A nanobody against the DegV domain-containing protein DR_1986

The starting design is a 123-residue nanobody (VHH) that lays its CDR3 loop along a strand of its target, the DegV domain-containing protein DR_1986 from Deinococcus radiodurans. All structures and binding outcomes here are computed, not measured.

Target sequence: MSIAIVTDSTSDLTPEHLAALGVTGVPLYVLFEGQLYQDGVQLSARQLVEGVRAGKAIPSTSQPSPAEFAQAYAQALEHADEVLSLHISGQLSGTVGSARLAAQEFGGRVTVVDTHTVTLGLGLQVLRAAELVRAGQSVPQIVQTLERVYPQADLRFTVDTLDFLRLNGRIGGASALLGGLLNIKPLLVVRGGRVDAGGRVRGQKKALADLAEHVRRYVSQHGGARVAFLATVGGEEDRAAVRAQLSDLHFQDMGDHEIGAVVTVHAGPGAVGVALEPLSA

Starting design: EVKLVESGGGLVQPGGSLRLSCAASGFTFSRFLMGWYRQTPGKQRDLVADIVWEGDTKYGDSVKGRFTISRDNTKNTVYLQMNSLKPEDTAVYYCARGSQFWSMHKGFDFDHWGQGTQVTVSS

The two are predicted to dock like this:
């Protein structure tokens, strides 16, 4: 039985990376200055940041329609026996709801998964699912493996400001970090499928050290890790600084990744983070 | 039309055994997760067991080691073997079909239910 994997653009795996894996990415949209742009197709994260800095408009995002998912599923099923569809948390976006509605048309051949995460938290699950498909696992086996991995997975980051999360309604439990002292950097996690508070530190240097120390503790506690390093536009030097603090540590390196336009609308430029999973499922 | 029809319930003494069956029709049975739930009067339905179409089983804490779920995809039937029955197992038992929607936090949704079969355990 051949299995096609479908995900959405909030996985923040590039179209080139997805194509190399044989995975279909369904783009979400950025609404900016009255126009809709397909994430990663019609608008890059860099173009978004440049446009926001040049104008006064506040961008927003929207999910793909059920019709767009139905088209993606129909196309995938021309060449595969079933579809495994992995998506951004339903607590952060209506994307998984659109996928679920579309899947009803396909007689049980499409399985839709709310991963309860976003960006490379989702991207790492997509990569693991692709590995498991190549290893010959069935859809239930893959999902059960992801279920075992998920409670041990982690996504931790810092942002330059909570304003983007607040203005776009995805601040969640991180609202507890509002009103901090000058130069206090918020540390954020994804918990329960939502953004939540991970702590506060004084200054960017300590925020980056906290991210690195979190990776060290994770590797010690789990006997290893798969680690992805993330940044929005403007956070690239800080991402490199986190990686540099870990040059003596052994882990499975899942690479450096740019957070795409849709996620950048909510996280803002200058964000830095890590996504972690256990080595083995 | 999706239909789930339970059978095999009845009256049994403590320590006895029963085997429940659920005949399924109206859908591609081999593509769906199936489960058994039970309900006593005035309470919500509790998970007894579920089984994915090609894999693992899951059991409620109170039945682990005593109950076994299985399925026969050629007969479109899911079974619940209940051993070492206790008075606390007295309930209406329902067969249920999973919706092919998974949440990493909450697991599977169930979208269709049978009418139930009564199991009574009394001395």
């Amino acid at each position: 039985m051949s299995i096609a994997i479908v995900t959405d653009s909030t996985s923040d795996l590039t179209p080139e990376h997805l194509a190399a894996l044989g995975v279909t990415g369904v783009p979400l949209y950025v609404l900016f200055e009255g126009q809709l742009y397909q994430d990663g197709v019609q608008l890059s994260a860099r173009q978004l940041v440049e446009g926001v800095r040049a104008g006064k408009a506040i961008p927003s995002t929207s999910q793909p329609s059920p019709a767009e998912f139905a088209q993606a599923y129909a196309q995938a099923l021309e060449h595969a026996d079933e579809v495994l569809s992995l998506h951004i948390s339903g607590q952060l976006s209506g994307t998984v709801g659109s996928a679920r509605l579309a899947a009803q048309e396909f007689g049980g051949r499409v399985t839709v998964v709310d991963t309860h995460t976003v960006t490379l938290g989702l991207g790492l699950q997509v990569l693991r699912a692709a590995e498991l498909v190549r290893a010959g696992q069935s859809v239930p086996q893959i999902v059960q493996t992801l279920e075992r991995v998920y409670p041990q997975a982690d996504l931790r980051f810092t942002v330059d400001t909570l304003d983007f999360l607040r203005l776009n309604g995805r601040i969640g439990g991180a609202s507890a970090l509002l009103g901090g002292l000058l130069n206090i950097k918020p540390l954020l996690v994804v918990r329960g499928g939502r953004v939540d508070a991970g702590g506060r530190v004084r200054g960017q240097k300590k925020a980056l050290a906290d991210l690195a120390e979190h990776v060290r503790r994770y590797v010690s506690q789990h006997g290893g890790a798969r680690v992805a390093f993330l940044a929005t536009v403007g956070g690239e030097e800080d991402r490199a600084a986190v990686r540099a603090q870990l040059s003596d540590l052994h882990f499975q390196d899942m690479g450096d990744h740019e957070i795409g336009a849709v996620v950048t609308v909510h996280a803002g430029p200058g964000a830095v983070g890590v996504a972690l999973e256990p080595l083995s499922a | 039309e999706v239909k789930l029809v339970e059978s095999g319930g009845g009256l049994v003494q403590p320590g006895g055994s029963l085997r429940l069956s659920c005949a399924a029709s109206g859908f591609t049975f081999s593509r769906f997760l199936m489960g058994w739930y039970r309900q006593t009067p005035g309470k919500q339905r509790d998970l007894v067991a579920d089984i994915v179409w090609e894999g693992d089983t899951k059991y409620g804490d109170s039945v682990k080691g005593r109950f076994t779920i299985s399925r026969d995809n050629t007969k479109n039937t899911v079974y619940l073997q209940m051993n070492s029955l206790k008075p606390e197992d007295t309930a209406v038992y329902y067969c249920a079909r999973g919706s092919q929607f998974w949440s990493m936090h909450k697991g599977f949704d169930f979208d269709h239910w049978g009418q139930g079969t009564q199991v009574t355990v009394s001395s």

Residues are numbered sequentially along each chain, without an antibody numbering scheme. In CDR3, the backbone of Q100, W102 and M104 hydrogen-bonds to the backbone of the target strand at V112 and D114. Around this pairing, binder F101 rests against target V96, R100, V112 and D114, and binder W102 meets target V143. Binder M104 reaches target T115, L146, E147 and Y150. Binder H105 touches target H116, while binder D109 forms a salt bridge with target R100.

The other loops flank CDR3. In CDR1, R31 and F32 lean on the target loop around G108. In CDR2, V52 and W53 cover target P140, near the start of a helix.

Each candidate carries mutations made in the baseline, meaning the best design so far, and is compared with it.

1. For the W102->H/D109->W variant, the predicted binding affinity declines sharply. In the baseline, binder W102 sets a large ring against target V143, and binder D109 pairs with target R100. Histidine offers less nonpolar surface, and tryptophan cannot form a salt bridge. Either loss could matter, but the mutations come together and the variant has no reliable modelled placement, so neither can be singled out. The starting design remains the baseline.

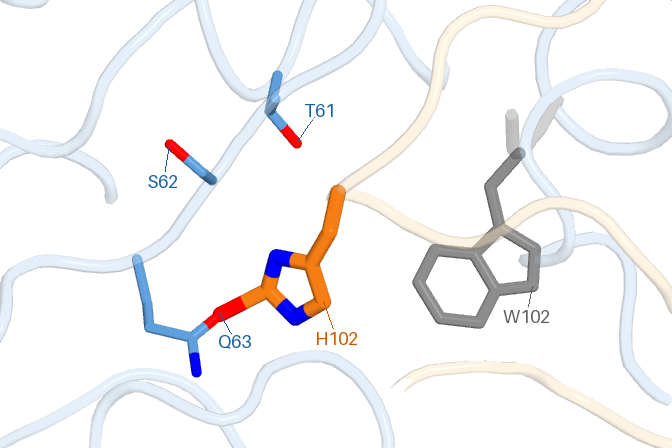
W102->H is shown with target T61, S62 and Q63, the old binder overlaid on the new pose, with the old side chain gray, the new one orange and target residues blue. Only one of the repeated predictions is pictured each time, with dashes for its possible hydrogen bonds; the discussion ignores those that don't recur across predictions.

2. The S99->Y/F101->D change seems to hurt predicted binding badly. Binder S99 only grazes target R100, whereas binder F101 covers a patch that includes target V96, V112 and D114. Aspartate would strip away that cover and bring a negative charge near target D114, and tyrosine may crowd the loop. The new position of the binder is too uncertain to separate these explanations, and both mutations are dropped.

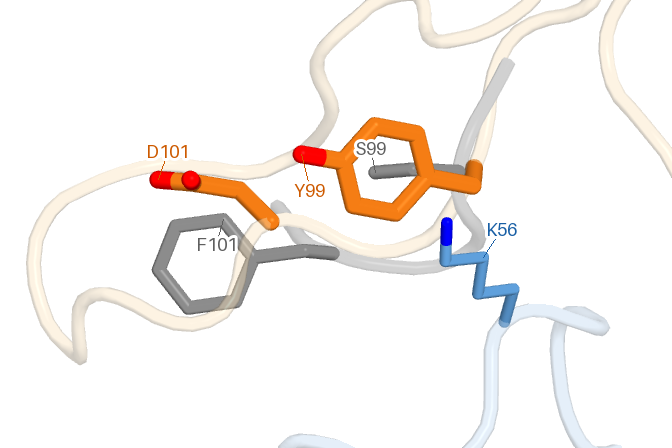
S99->Y/F101->D is shown with target K56, the old binder overlaid on the new pose.

3. The W53->Y variant's affinity is predicted to sink far below the baseline. Binder W53 lies across target V139 and P140, nonpolar side chains that suit a broad aromatic face. The smaller ring of tyrosine plausibly covers them less well, although no dependable structure emerges to show it. Tryptophan stays.

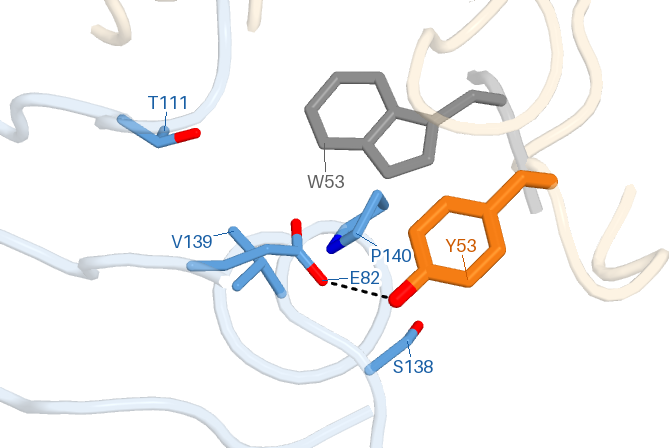
W53->Y is shown with target E82, T111, S138, V139 and P140.

4. For the F32->Y/W102->Y variant, the predicted binding affinity improves. Binder F32 simply touches target G108, while Y32 also reaches target G107 and hydrogen-bonds to the G108 backbone. Binder Y102 keeps the strand pairing and the contact with target V143, adds packing against target V113 and E147, and hydrogen-bonds to E147. Elsewhere, binder F108 settles against target V143, binder M104 loses touch with target E147, and binder E54 comes near the like charge of target E82. Both mutated sites appear to suit a ring with a polar tip, but the gain can be assigned only to the pair. This candidate becomes the baseline.

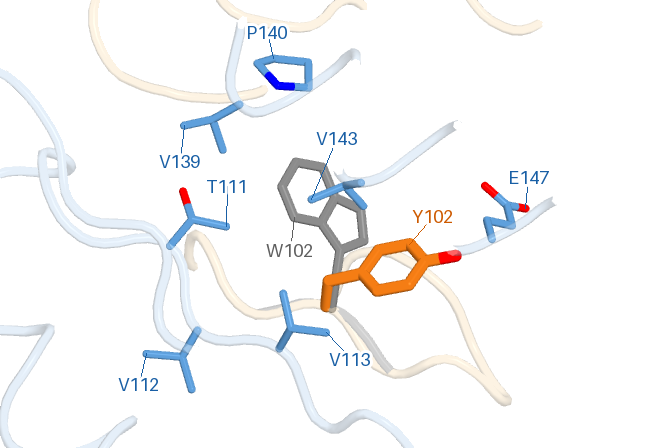
W102->Y is shown with target T111, V112, V113, V139, P140, V143 and E147.

5. The V52->N change seems to do great harm to predicted binding. Binder V52 sits against the ring of target P140. Asparagine replaces a compact, beta-branched side chain with an amide, for which the proline ring offers no hydrogen-bonding partner. That mismatch is a reasonable inference, though the variant cannot be placed with confidence. The baseline is unchanged.

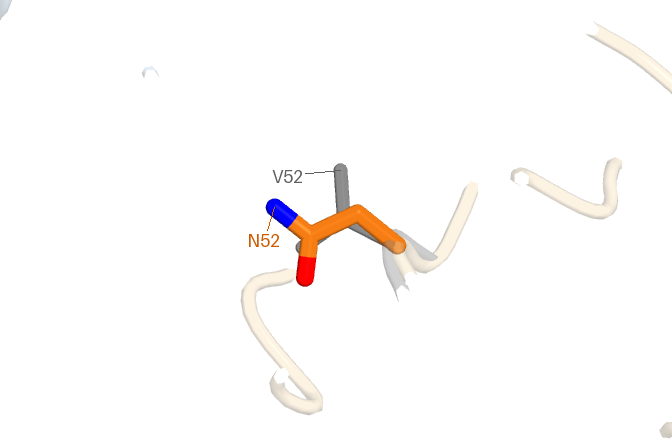
V52->N is shown with the old binder overlaid on the new pose and no target residue drawn.

6. The M104->I variant's modelled affinity falls far below the baseline. Binder M104 pairs its backbone with target D114 and extends among target T115, H116, L146 and Y150. Isoleucine is also hydrophobic, but it is shorter and branches next to the backbone, so it may be unable to follow the same path. With no trustworthy pose, this argument from shape remains tentative. Methionine is retained.

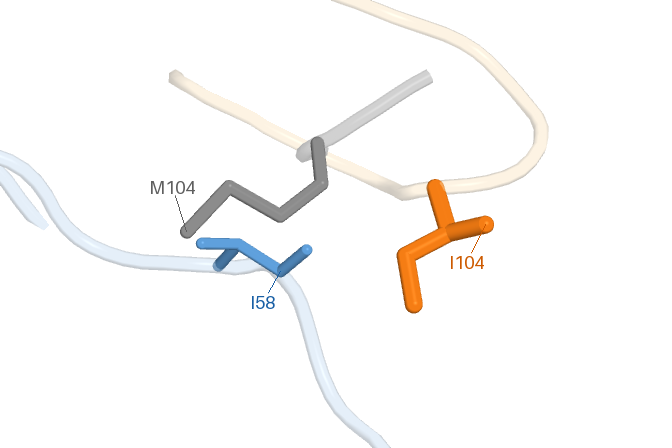
M104->I is shown with target I58, the old binder overlaid on the new pose.

7. For the W53->Y variant, now made alongside binder Y32 and Y102, the computed affinity declines steeply. In this baseline, binder W53 hydrogen-bonds to target E82 as well as covering V139 and P140. Tyrosine keeps the bond to E82 and the contact with P140, but loses V139. Other contacts shift, and even a new salt bridge from binder K58 to target E147 does not make up the difference. Together with candidate 3, this suggests that the breadth of tryptophan matters, and W53 stays.

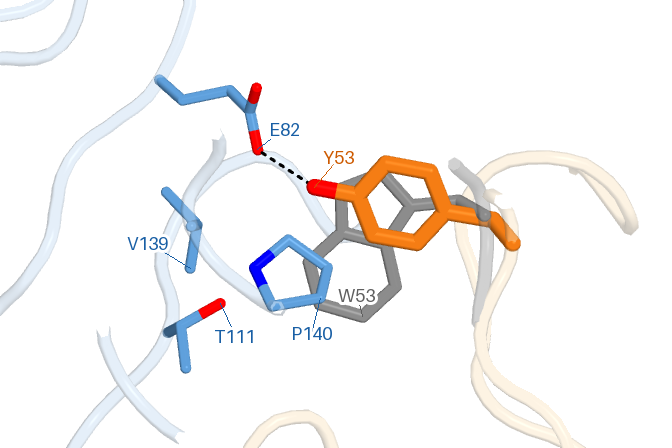
W53->Y is shown with target E82, T111, V139 and P140.

8. The S103->H change seems to hurt modelled binding severely. Binder S103 makes only glancing contact with target D114 and H116, so lost contacts hardly explain the result. It does lie between binder Y102 and M104, which both pair with the target strand, and a bulky ring might disturb that stretch. No reliable structure is available to check this, and the mutation is set aside.

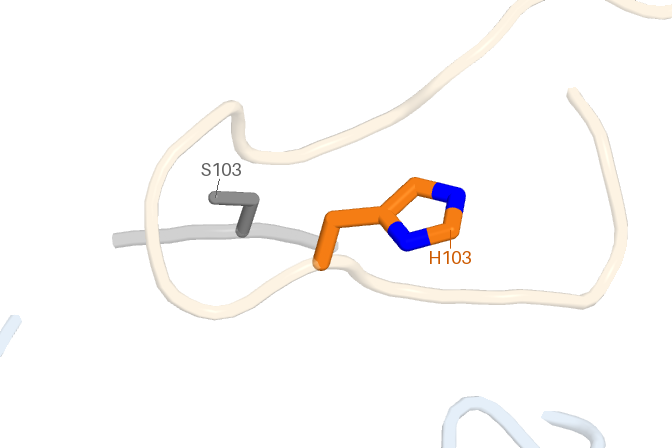
S103->H is shown with the old binder overlaid on the new pose and no target residue drawn.

9. The Y32->F/F108->I variant's affinity is expected to sink far below the baseline. Phenylalanine lacks the hydroxyl that binder Y32 can offer the backbone of target G108, and isoleucine removes the ring that binder F108 rests on target V143. The resulting pose is uncertain. Since the starting design docks with F32, some suspicion falls on F108->I, but no candidate isolates it. Binder Y32 and F108 both remain.

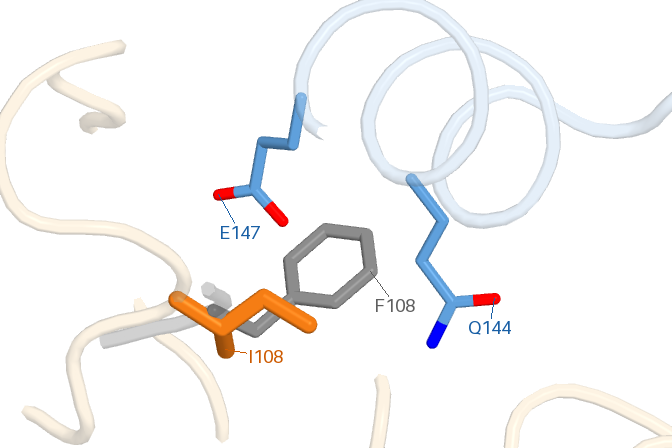
F108->I is shown with target Q144 and E147, the old binder overlaid on the new pose.

10. For the V52->T variant, the predicted binding affinity improves. Binder T52 rests on target P140 just as valine does, so the contacts do not explain the gain. Threonine keeps the beta-branched shape of valine while swapping a methyl for a hydroxyl. Asparagine is also polar but lacks that shape and fares poorly, which suggests that polarity is acceptable here as long as the shape is preserved. T52 enters the baseline.

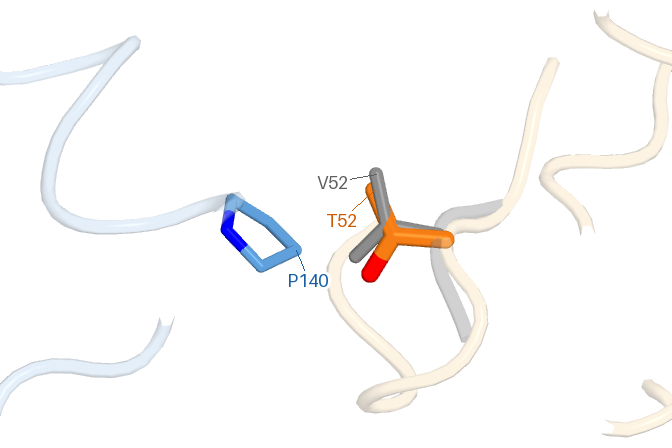
V52->T is shown with target P140.

11. The S103->E change seems to hurt predicted binding greatly. In place of a serine that merely brushes target D114 and H116, it puts a long, negatively charged side chain. Glutamate may be too long for the space, or may carry its charge to an unfavorable spot near target D114. The modelled placement is too doubtful to decide, and the baseline stands.

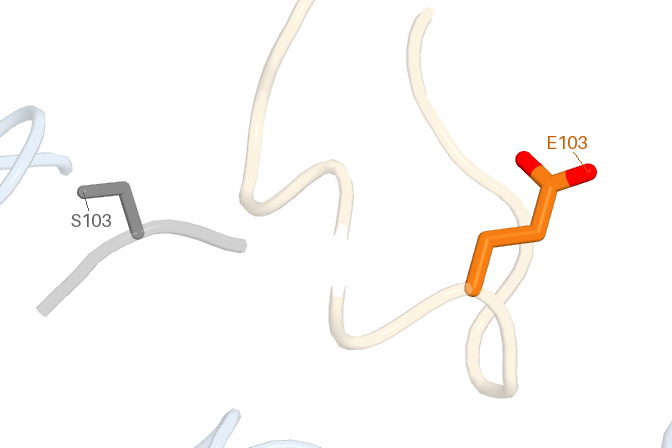
S103->E is shown with the old binder overlaid on the new pose and no target residue drawn.

12. The S99->G variant's computed affinity drops far below the baseline. Binder S99 scarcely reaches target R100, and the variant has no convincing pose, so direct contacts say little. Glycine frees the backbone, which could loosen CDR3 just before the stretch that pairs with the target. Serine is kept.

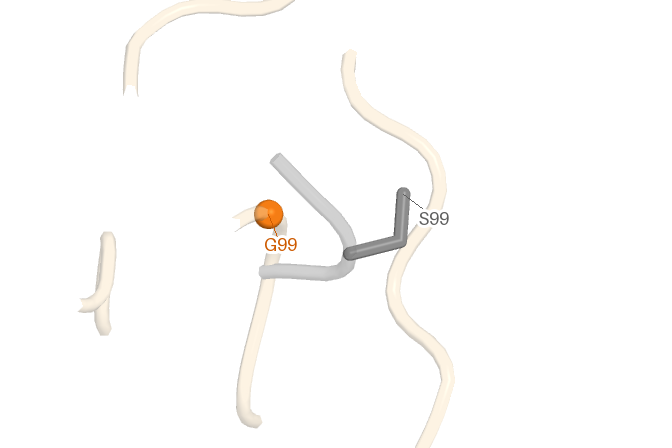
S99->G is shown with the old binder overlaid on the new pose and no target residue drawn.

13. For the S103->D variant, the modelled binding affinity improves. Where serine makes little contact, binder D103 packs against target H116 and hydrogen-bonds to it. Nearby, binder H105 gains packing and a hydrogen bond with target Y150. These gains apparently outweigh the closeness of binder D103 to the like charge of target D114. Glutamate has the same charge and fares far worse, so reach is probably what counts: the shorter aspartate seems to fit where glutamate and histidine do not. D103 is carried forward.

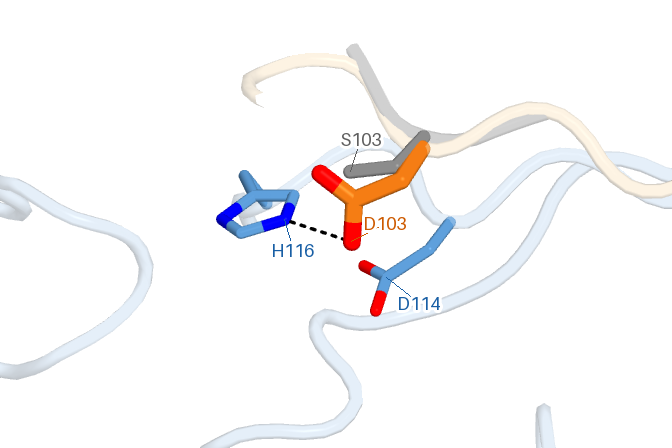
S103->D is shown with target D114 and H116.

14. The F101->V change seems to hurt predicted binding. Binder F101 spans target V96, R100, V112 and D114, whereas valine reaches only R100. Binder F108 also loses its contact with target V143. Hydrophobic character alone appears insufficient on a patch this wide, and phenylalanine stays.

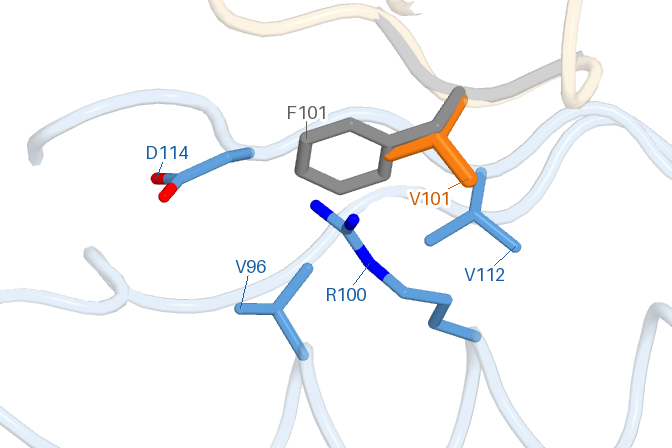
F101->V is shown with target V96, R100, V112 and D114.

The best design overall is candidate 13, which carries F32->Y/V52->T/W102->Y/S103->D relative to the start. It is predicted to bind far better than the starting design, and its interface is modelled with confidence.

Final design: EVKLVESGGGLVQPGGSLRLSCAASGFTFSRYLMGWYRQTPGKQRDLVADITWEGDTKYGDSVKGRFTISRDNTKNTVYLQMNSLKPEDTAVYYCARGSQFYDMHKGFDFDHWGQGTQVTVSS

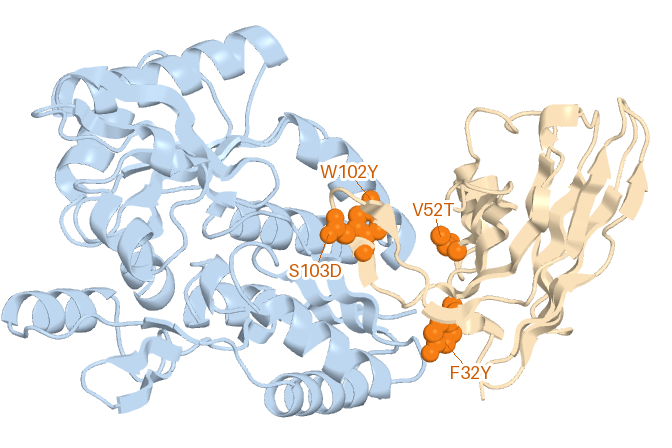
The whole final complex is shown with the target pale blue, the binder pale orange and the side chains that differ from the start as orange spheres.

Against this target, the predictions favor a CDR3 whose backbone pairs with target V112 and D114 and whose side chains fit the surfaces on either side. On the binder, that means a broad ring at 101, a short hydrogen-bonding aspartate at 103 facing target H116, and a long, flexible methionine at 104. Tyrosines at binder 32 and 102 are favored as a pair, bonding to target G108 and E147 respectively. In CDR2, the preference is for a small beta-branched residue at 52, threonine over valine, and for tryptophan at 53 across target V139 and P140. Binder F108 and D109 are worth keeping, although neither is changed alone.

The predictions disfavor smaller side chains at binder 53 and 101, asparagine at 52, glycine at 99, histidine or glutamate at 103, and isoleucine at 104. Several of these swaps look conservative, so length and shape deserve as much attention as chemical class.